User: I have a nanobody and its target, a DUF5018 domain-containing protein from Dysgonomonas. How does the starting design sit?

Target: MKKLIYTIFILAGCILLNNCSTPDDDIDADLALNQADKITRFRVYKNINEFYDATISHDDTTIVLSLPANMGLDKLQPEVIVSENAKVSPSSGAIQSFITPPVIYKVVAQDGTHIREYKVTVNNNLN

Starting nanobody: EVQLVESGGGLVRAGGSLRLSCAASLRRLFWATAVIGWFRQDPGKEREFVAAILAILDITSYPDSVKGRFTISKDNARNAVYLQMNNLKPEDTAVYYCAVRLIESSLNGEYDYWGQGTQVTVSS

Folding the sequences together gives this model.
């Protein structure tokens, strides 16, 4: 009896909320703000043909990137990819010095409230 | 799925300048992972590399033959890449092609998508 009442109410709500489950509901669901606040790529290009990807730990919020010994750490422009519709600071491609670790990269989720800070260490110890 | 359109070719006297444009049809995902290059070709010869830019960063590459005379640049708002060619010489006469290499999917650094080309003629 109560389950039937809930089923009828859900179906009636789906008809009314089906204005919301057509483009309106898809708009609300699509406009539901993403809470993800991760860095999914941290990459430094040596030149147009060569790049190095960091190891990313989401649990520790740490990023470690090893570069060849002949690359300086003073003016790097990391490519940083984040969760969908999240923002990162410093921004992707911004010139940064990694001589003094850690360098902090802050990700703010689309919802503006979920925040993750990564401690980034870049070294030039790669053979 | 990627379409490239070159424009800006033409006839110019030696010492003159031209600006080539390359417009790409796909903007967001491909643009972020793309190398856009310019190549040129005389009839019966292999294509010669002229310039390249990594679309997401301002990392560029030029051969010595054009370094200092040619400049590649990008306009992310228009999804366009430009080749500014200054101090043109008769040996710069060729068909100029825009090409795209997708970093993640390219084999051996080869360019996957090519434009139709635009003629550049430099008269003495």
């Amino acid at each position: 009896m109560k389950k039937l009442i809930y089923t009828i109410f859900i179906l009636a709500g789906c008809i009314l909320l089906n204005n919301c489950s057509t483009p309106d509901d898809d708009i609300d669901a699509d406009l539901a703000l993403n809470q993800a606040d991760k860095i999914t790529r941290f990459r430094v290009y040596k030149n147009i043909n060569e790049f190095y990807d960091a190891t990313i730990s989401h649990d520790d919020t740490t990023i470690v990137l090893s570069l060849p010994a002949n690359m300086g750490l003073d003016k790097l422009q990391p490519e940083v990819i984040v969760s969908e519709n999240a923002k990162v600071s410093p921004s992707s491609g911004a010139i940064q010095s990694f001589i003094t670790p850690p360098v902090i990269y802050k990700v703010v989720a689309q919802d503006g409230t979920h925040i993750r800070e990564y401690k980034v260490t870049v070294n030039n110890n790669l053979n | 799925e990627v379409q490239l359109v070159e424009s800006g070719g033409g006839l110019v006297r030696a010492g003159g300048s031209l600006r080539l444009s390359c417009a790409a049809s796909l903007r967001r995902l491909f643009w972020a992972t793309a190398v856009i290059g310019w190549f040129r070709q005389d009839p019966g010869k292999e294509r010669e590399f002229v310039a390249a830019i990594l679309a997401i960063l301002d990392i560029t590459s030029y051969p010595d033959s054009v370094k200092g005379r040619f400049t590649i640049s990008k306009d992310n708002a228009r999804n366009a890449v430009y080749l500014q060619m200054n101090n043109l010489k008769p040996e710069d006469t060729a068909v100029y092609y825009c090409a795209v290499r997708l970093i993640e999917s390219s084999l051996n650094g080869e360019y996957d998508y090519w434009g139709q080309g635009t003629q550049v003629t430099v008269s003495s």

Advisor: The prediction finds no reliable placement for it, so it has no contacts to describe. Every structure and binding effect here is computed, not measured. Numbering is sequential along each chain rather than by an antibody scheme. Mutations are always in the binder, and each variant is compared with the parent, the best design so far.

User: What does E104T do?

Advisor: It removes a negative charge from CDR3. The variant scores below the parent and is still unplaced, so contacts offer no explanation.

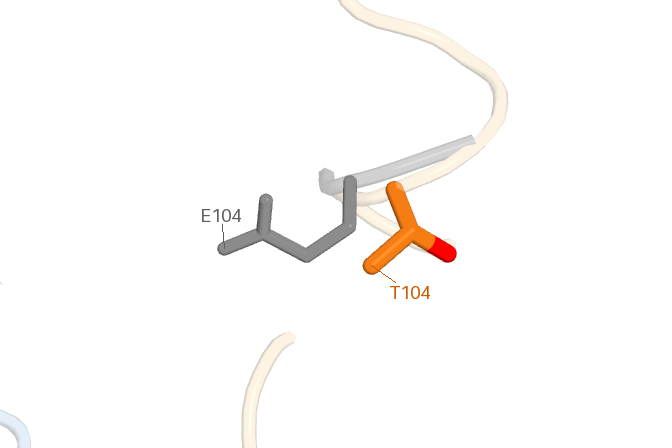
E104T, with no target residue near enough to draw; close-ups show old side chains in gray, new ones in orange and target residues in blue. These views use one predicted model apiece and draw its polar contacts as dashes; the text goes by what most predictions agree on, which may be fewer bonds.

User: And R101L?

Advisor: Swapping this CDR3 arginine for a hydrophobic residue ranks lower, and no dependable pose appears.

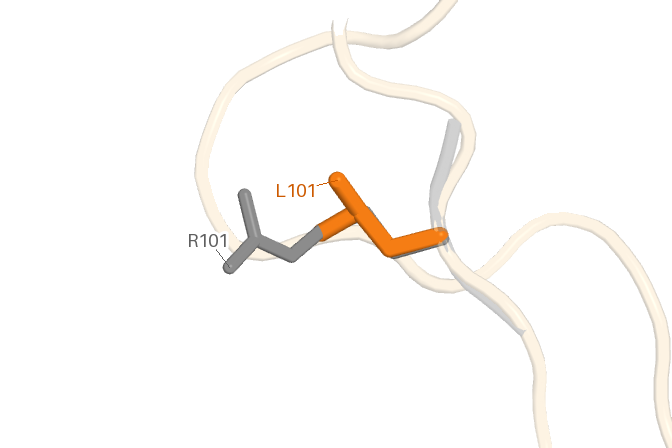
R101L, with no target residue in drawing range.

User: What about T33P/L54E/R101Y?

Advisor: That puts proline in CDR1, an acid in CDR2 and an aromatic ring in CDR3. It is predicted to bind worse. Its placement is uncertain, and the mutations' effects cannot be separated.

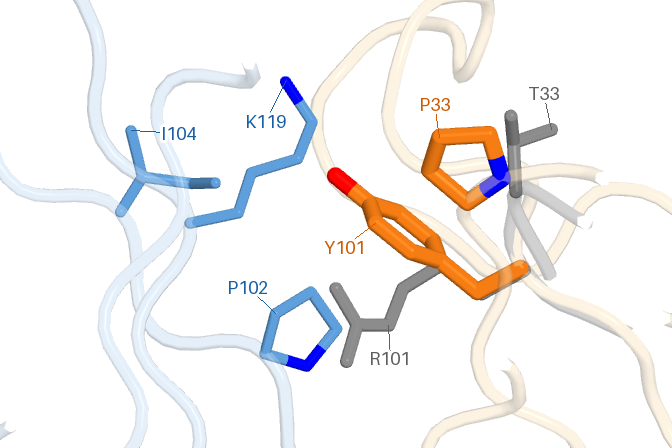
R101Y and T33P, with target P102, I104 and K119.

User: I56V/R101I/I103V?

Advisor: An isoleucine shortens in each of CDR2 and CDR3, and position 101 loses its charge. This ranks below the parent, with no settled interface to interpret.

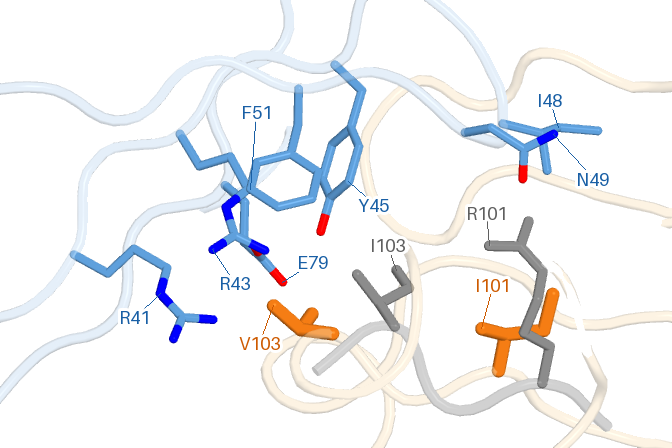
I103V and R101I, with target residues including R43, Y45, N49 and F51.

User: How about R101Y alone?

Advisor: It scores lower and remains unplaced. Neither leucine nor tyrosine improves on arginine here, which hints that its charge or hydrogen bonding is useful.

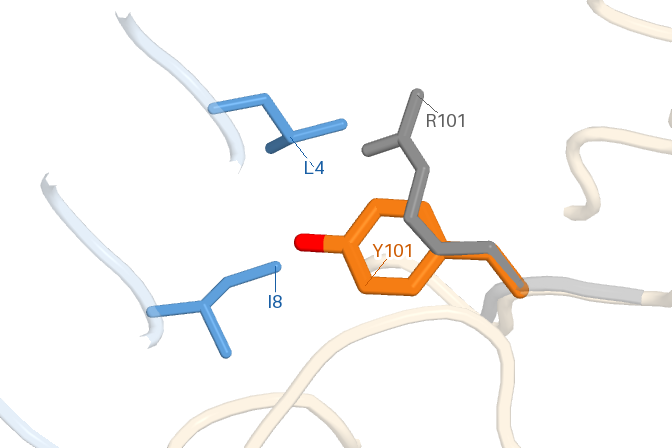
R101Y, with target L4 and I8.

User: L54I?

Advisor: This shifts a side-chain branch toward the backbone in CDR2. Predicted binding is worse, for no visible reason, since the pose is still unresolved.

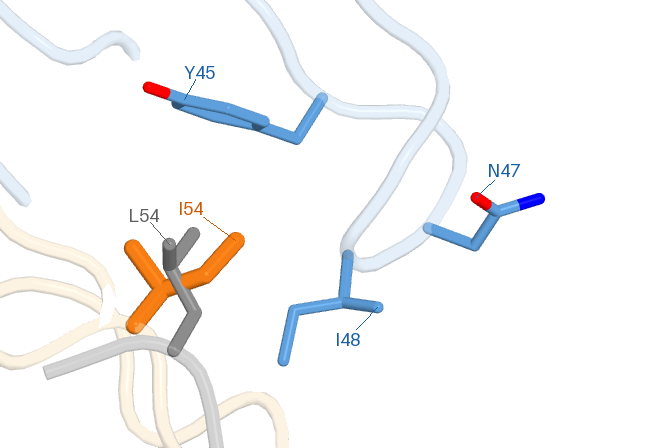
L54I, with target Y45, N47 and I48.

User: And S61F?

Advisor: A small polar CDR2 residue becomes a large aromatic one. The variant ranks lower and finds no definite site.

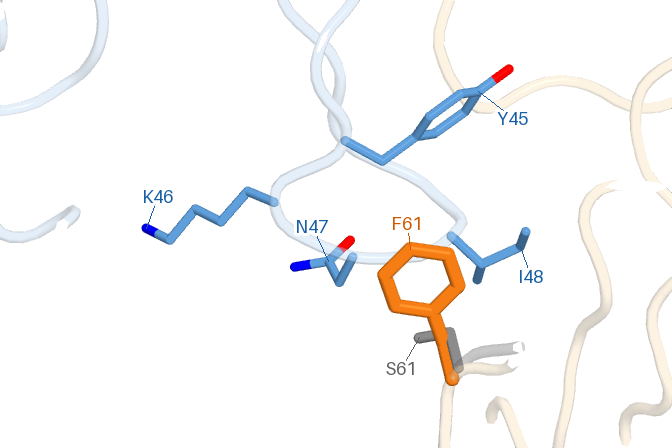
S61F, with target Y45, K46, N47 and I48.

User: What does I56N do?

Advisor: It trades a hydrophobic CDR2 side chain for an amide of similar size. The variant is predicted to bind better and becomes the parent. The nanobody now has a defined pose, with N56 lying against target E79 and hydrogen-bonding to it. An amide can donate a hydrogen bond to a carboxylate, which isoleucine's side chain cannot, and that probably helps locate the loop.

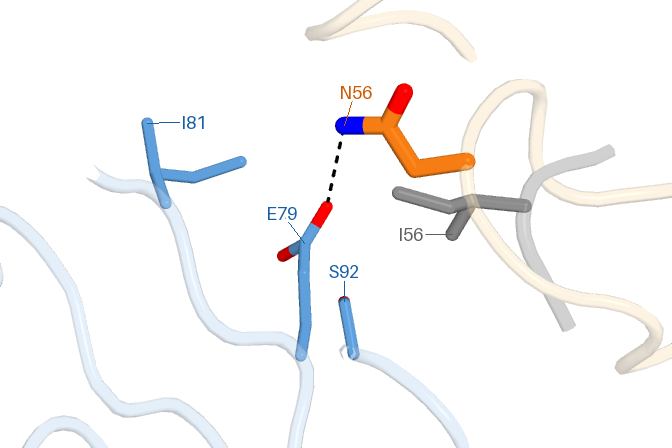
I56N, with target E79, I81 and S92.

User: What about I59L/I103L/S106P?

Advisor: In the parent, I59 of CDR2 rests on target Y45 and I48. In CDR3, I103 also meets Y45, while S106 has no lasting contact. The variant scores below the parent and loses the defined pose. Reshaped packing around Y45 or a stiffer CDR3 could be responsible.

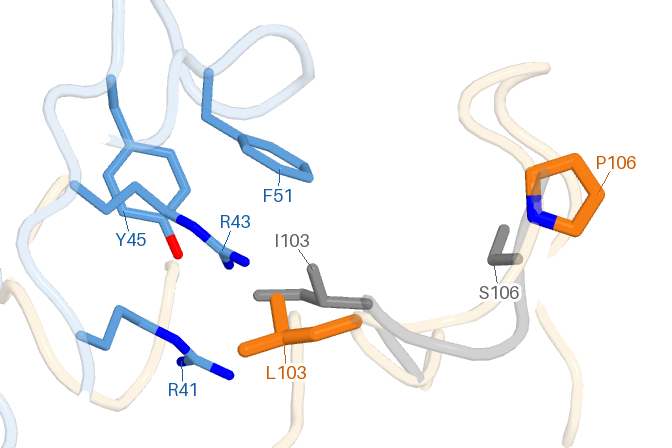
I103L and S106P, with target R41, R43, Y45 and F51.

User: F30K/T33S/N108S?

Advisor: T33 in CDR1 only grazes target R41, and neither F30 in CDR1 nor N108 in CDR3 has a consistent partner. This variant ranks far higher and is the new parent.

The pose shifts. S33 sits against R41 and hydrogen-bonds to both R41 and E79, K30 brushes target I81, and S108 stays clear. The binder's unchanged W31 gains contact with target E84 and N85. Serine keeps threonine's hydroxyl without the methyl, which may let it fit closer to the charged pair, though no variant isolates that mutation.

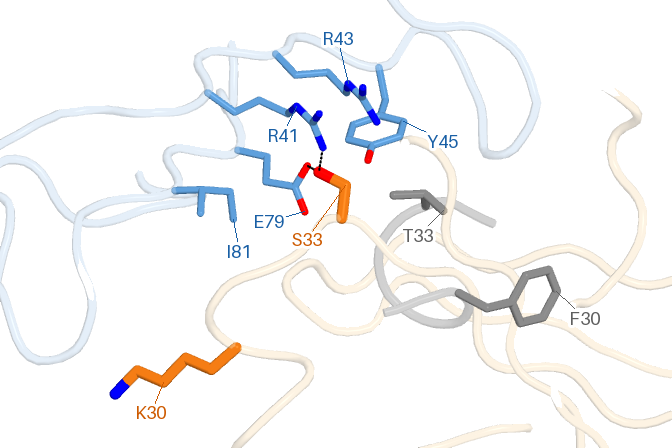
T33S and F30K, with target R41, R43, Y45, E79 and I81.

User: And A32V/I103L/G109T?

Advisor: A32 in CDR1 lightly touches target E79 and I81, I103 leans on Y45, and G109 in CDR3 makes no steady contact. The combination scores above the parent and is carried forward.

L103 keeps Y45, reaches target F51 and forms a backbone hydrogen bond to target R43. V32 remains a light contact, T109 has no regular partner, and the binder's I59 loses I48. Leucine's shape may suit the aromatic patch, but I103L also appeared in a lower-ranking variant, so its benefit alone is unproven.

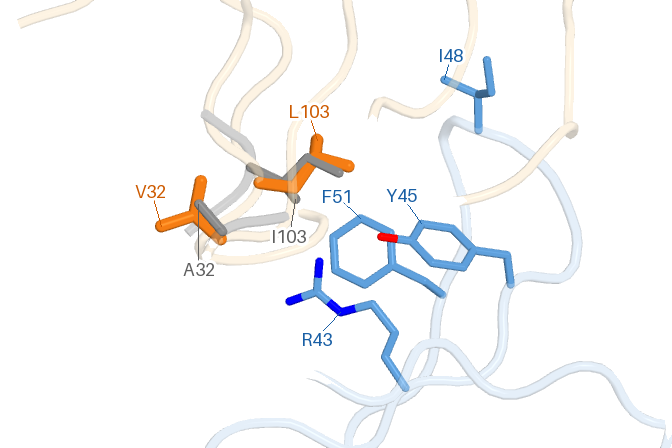
I103L and A32V, with target R43, Y45, I48 and F51.

User: What happens with L54F/N56R/R101D?

Advisor: L54 nestles against target Y45 and I48, N56 lies against E79, and R101 hydrogen-bonds to target N49. The variant is predicted to bind far worse, and its placement becomes unreliable. Larger side chains may crowd CDR2, even though arginine's charge complements E79. Aspartate at 101 also reverses the charge and may not reach N49.

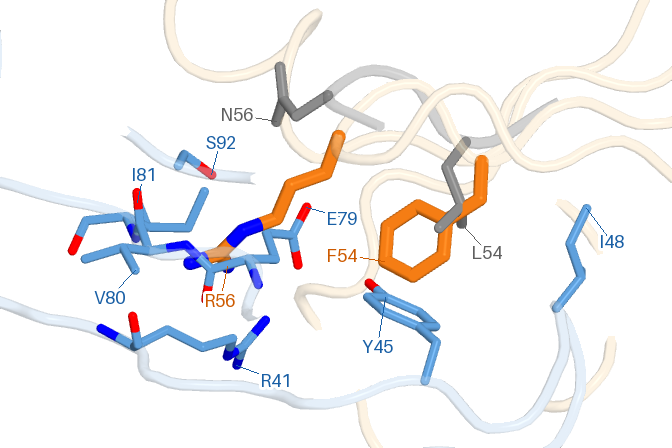
L54F and N56R, with target residues including Y45, I48 and E79.

User: L57I/S105R/S106P?

Advisor: L57 in CDR2 contacts target Y45 and E79. In CDR3, S106 now rests on F51, and S105 has no stable partner. The variant ranks about level with the parent, which stays.

I57 keeps both contacts and adds target G93. R105 forms a salt bridge with target D53 but sits near the like-charged R43. P106 leaves F51, and the binder's L107 takes up that contact. Gains and losses may cancel.

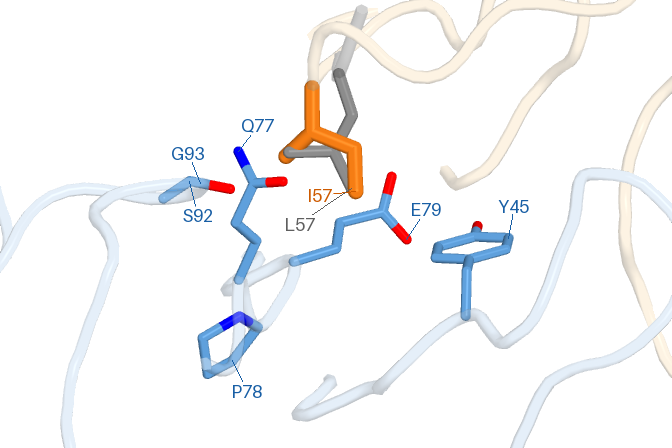
L57I, with target residues including Y45, E79 and G93.

User: How about A52I/R101H/E104D?

Advisor: A52 in CDR2 just reaches target I48, R101 hydrogen-bonds to N49, and E104 makes a salt bridge with R41. The variant scores far below the parent and has no trustworthy pose. Histidine and aspartate are shorter than the residues they replace and may fall short of their partners, while isoleucine may be too bulky at 52. Any of these could explain the drop.

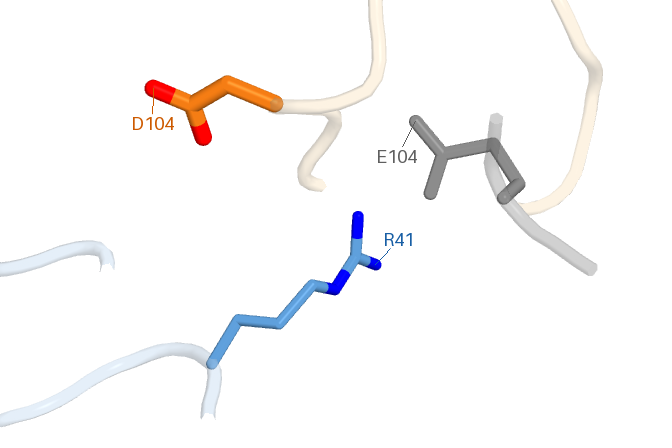
E104D, with target R41.

User: And V32A/S33R/S61L?

Advisor: V32 skims target E79 and I81, S33 hydrogen-bonds to R41 and E79, and S61 makes slight contact with I48. This ranks far lower, and the pose is no longer defined. Earlier parents held a pose with A32, so the other mutations are likelier causes. Arginine at 33 would bring bulk and positive charge beside R41, and leucine at 61 may crowd I48.

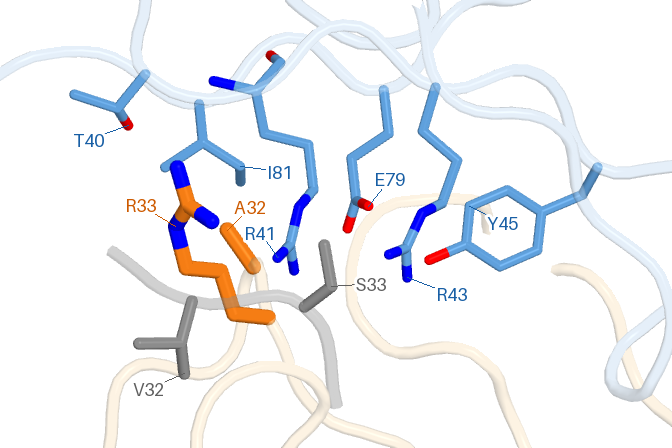
S33R and V32A, with target residues including R41, R43, E79 and I81.

User: Which design is best overall?

Advisor: The one carrying F30K/A32V/T33S/I56N/I103L/N108S/G109T. It is predicted to bind far better than the start, with a confidently modelled interface.

Final nanobody: EVQLVESGGGLVRAGGSLRLSCAASLRRLKWVSAVIGWFRQDPGKEREFVAAILANLDITSYPDSVKGRFTISKDNARNAVYLQMNNLKPEDTAVYYCAVRLLESSLSTEYDYWGQGTQVTVSS

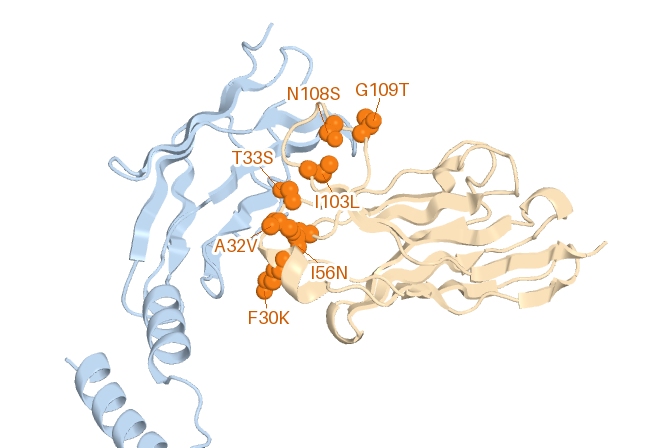
The final complex, with the target in pale blue, the binder in pale orange and side chains that differ from the start as orange spheres.

User: What does this target want from a binder?

Advisor: The predictions favor hydrophobic cover for target Y45, I48 and F51. Binder L54, L57, I59 and L103 surround Y45, V35 and L54 meet I48, and L103 and S106 meet F51. W31 lays its large ring along target V82 to N85.

The target's charged and polar residues favor well-sized partners: a small hydroxyl at binder 33 for R41 and E79, an amide at 56 beside E79, glutamate at 104 for R41, arginine at 101 for N49, and the backbone of 103 for R43.

The predictions argue against arginine at 33 or 56, extra bulk at 52, 54 or 61, and shortening 101 or 104. Most of that evidence comes from combined mutations or unplaced variants, so each warning is tentative.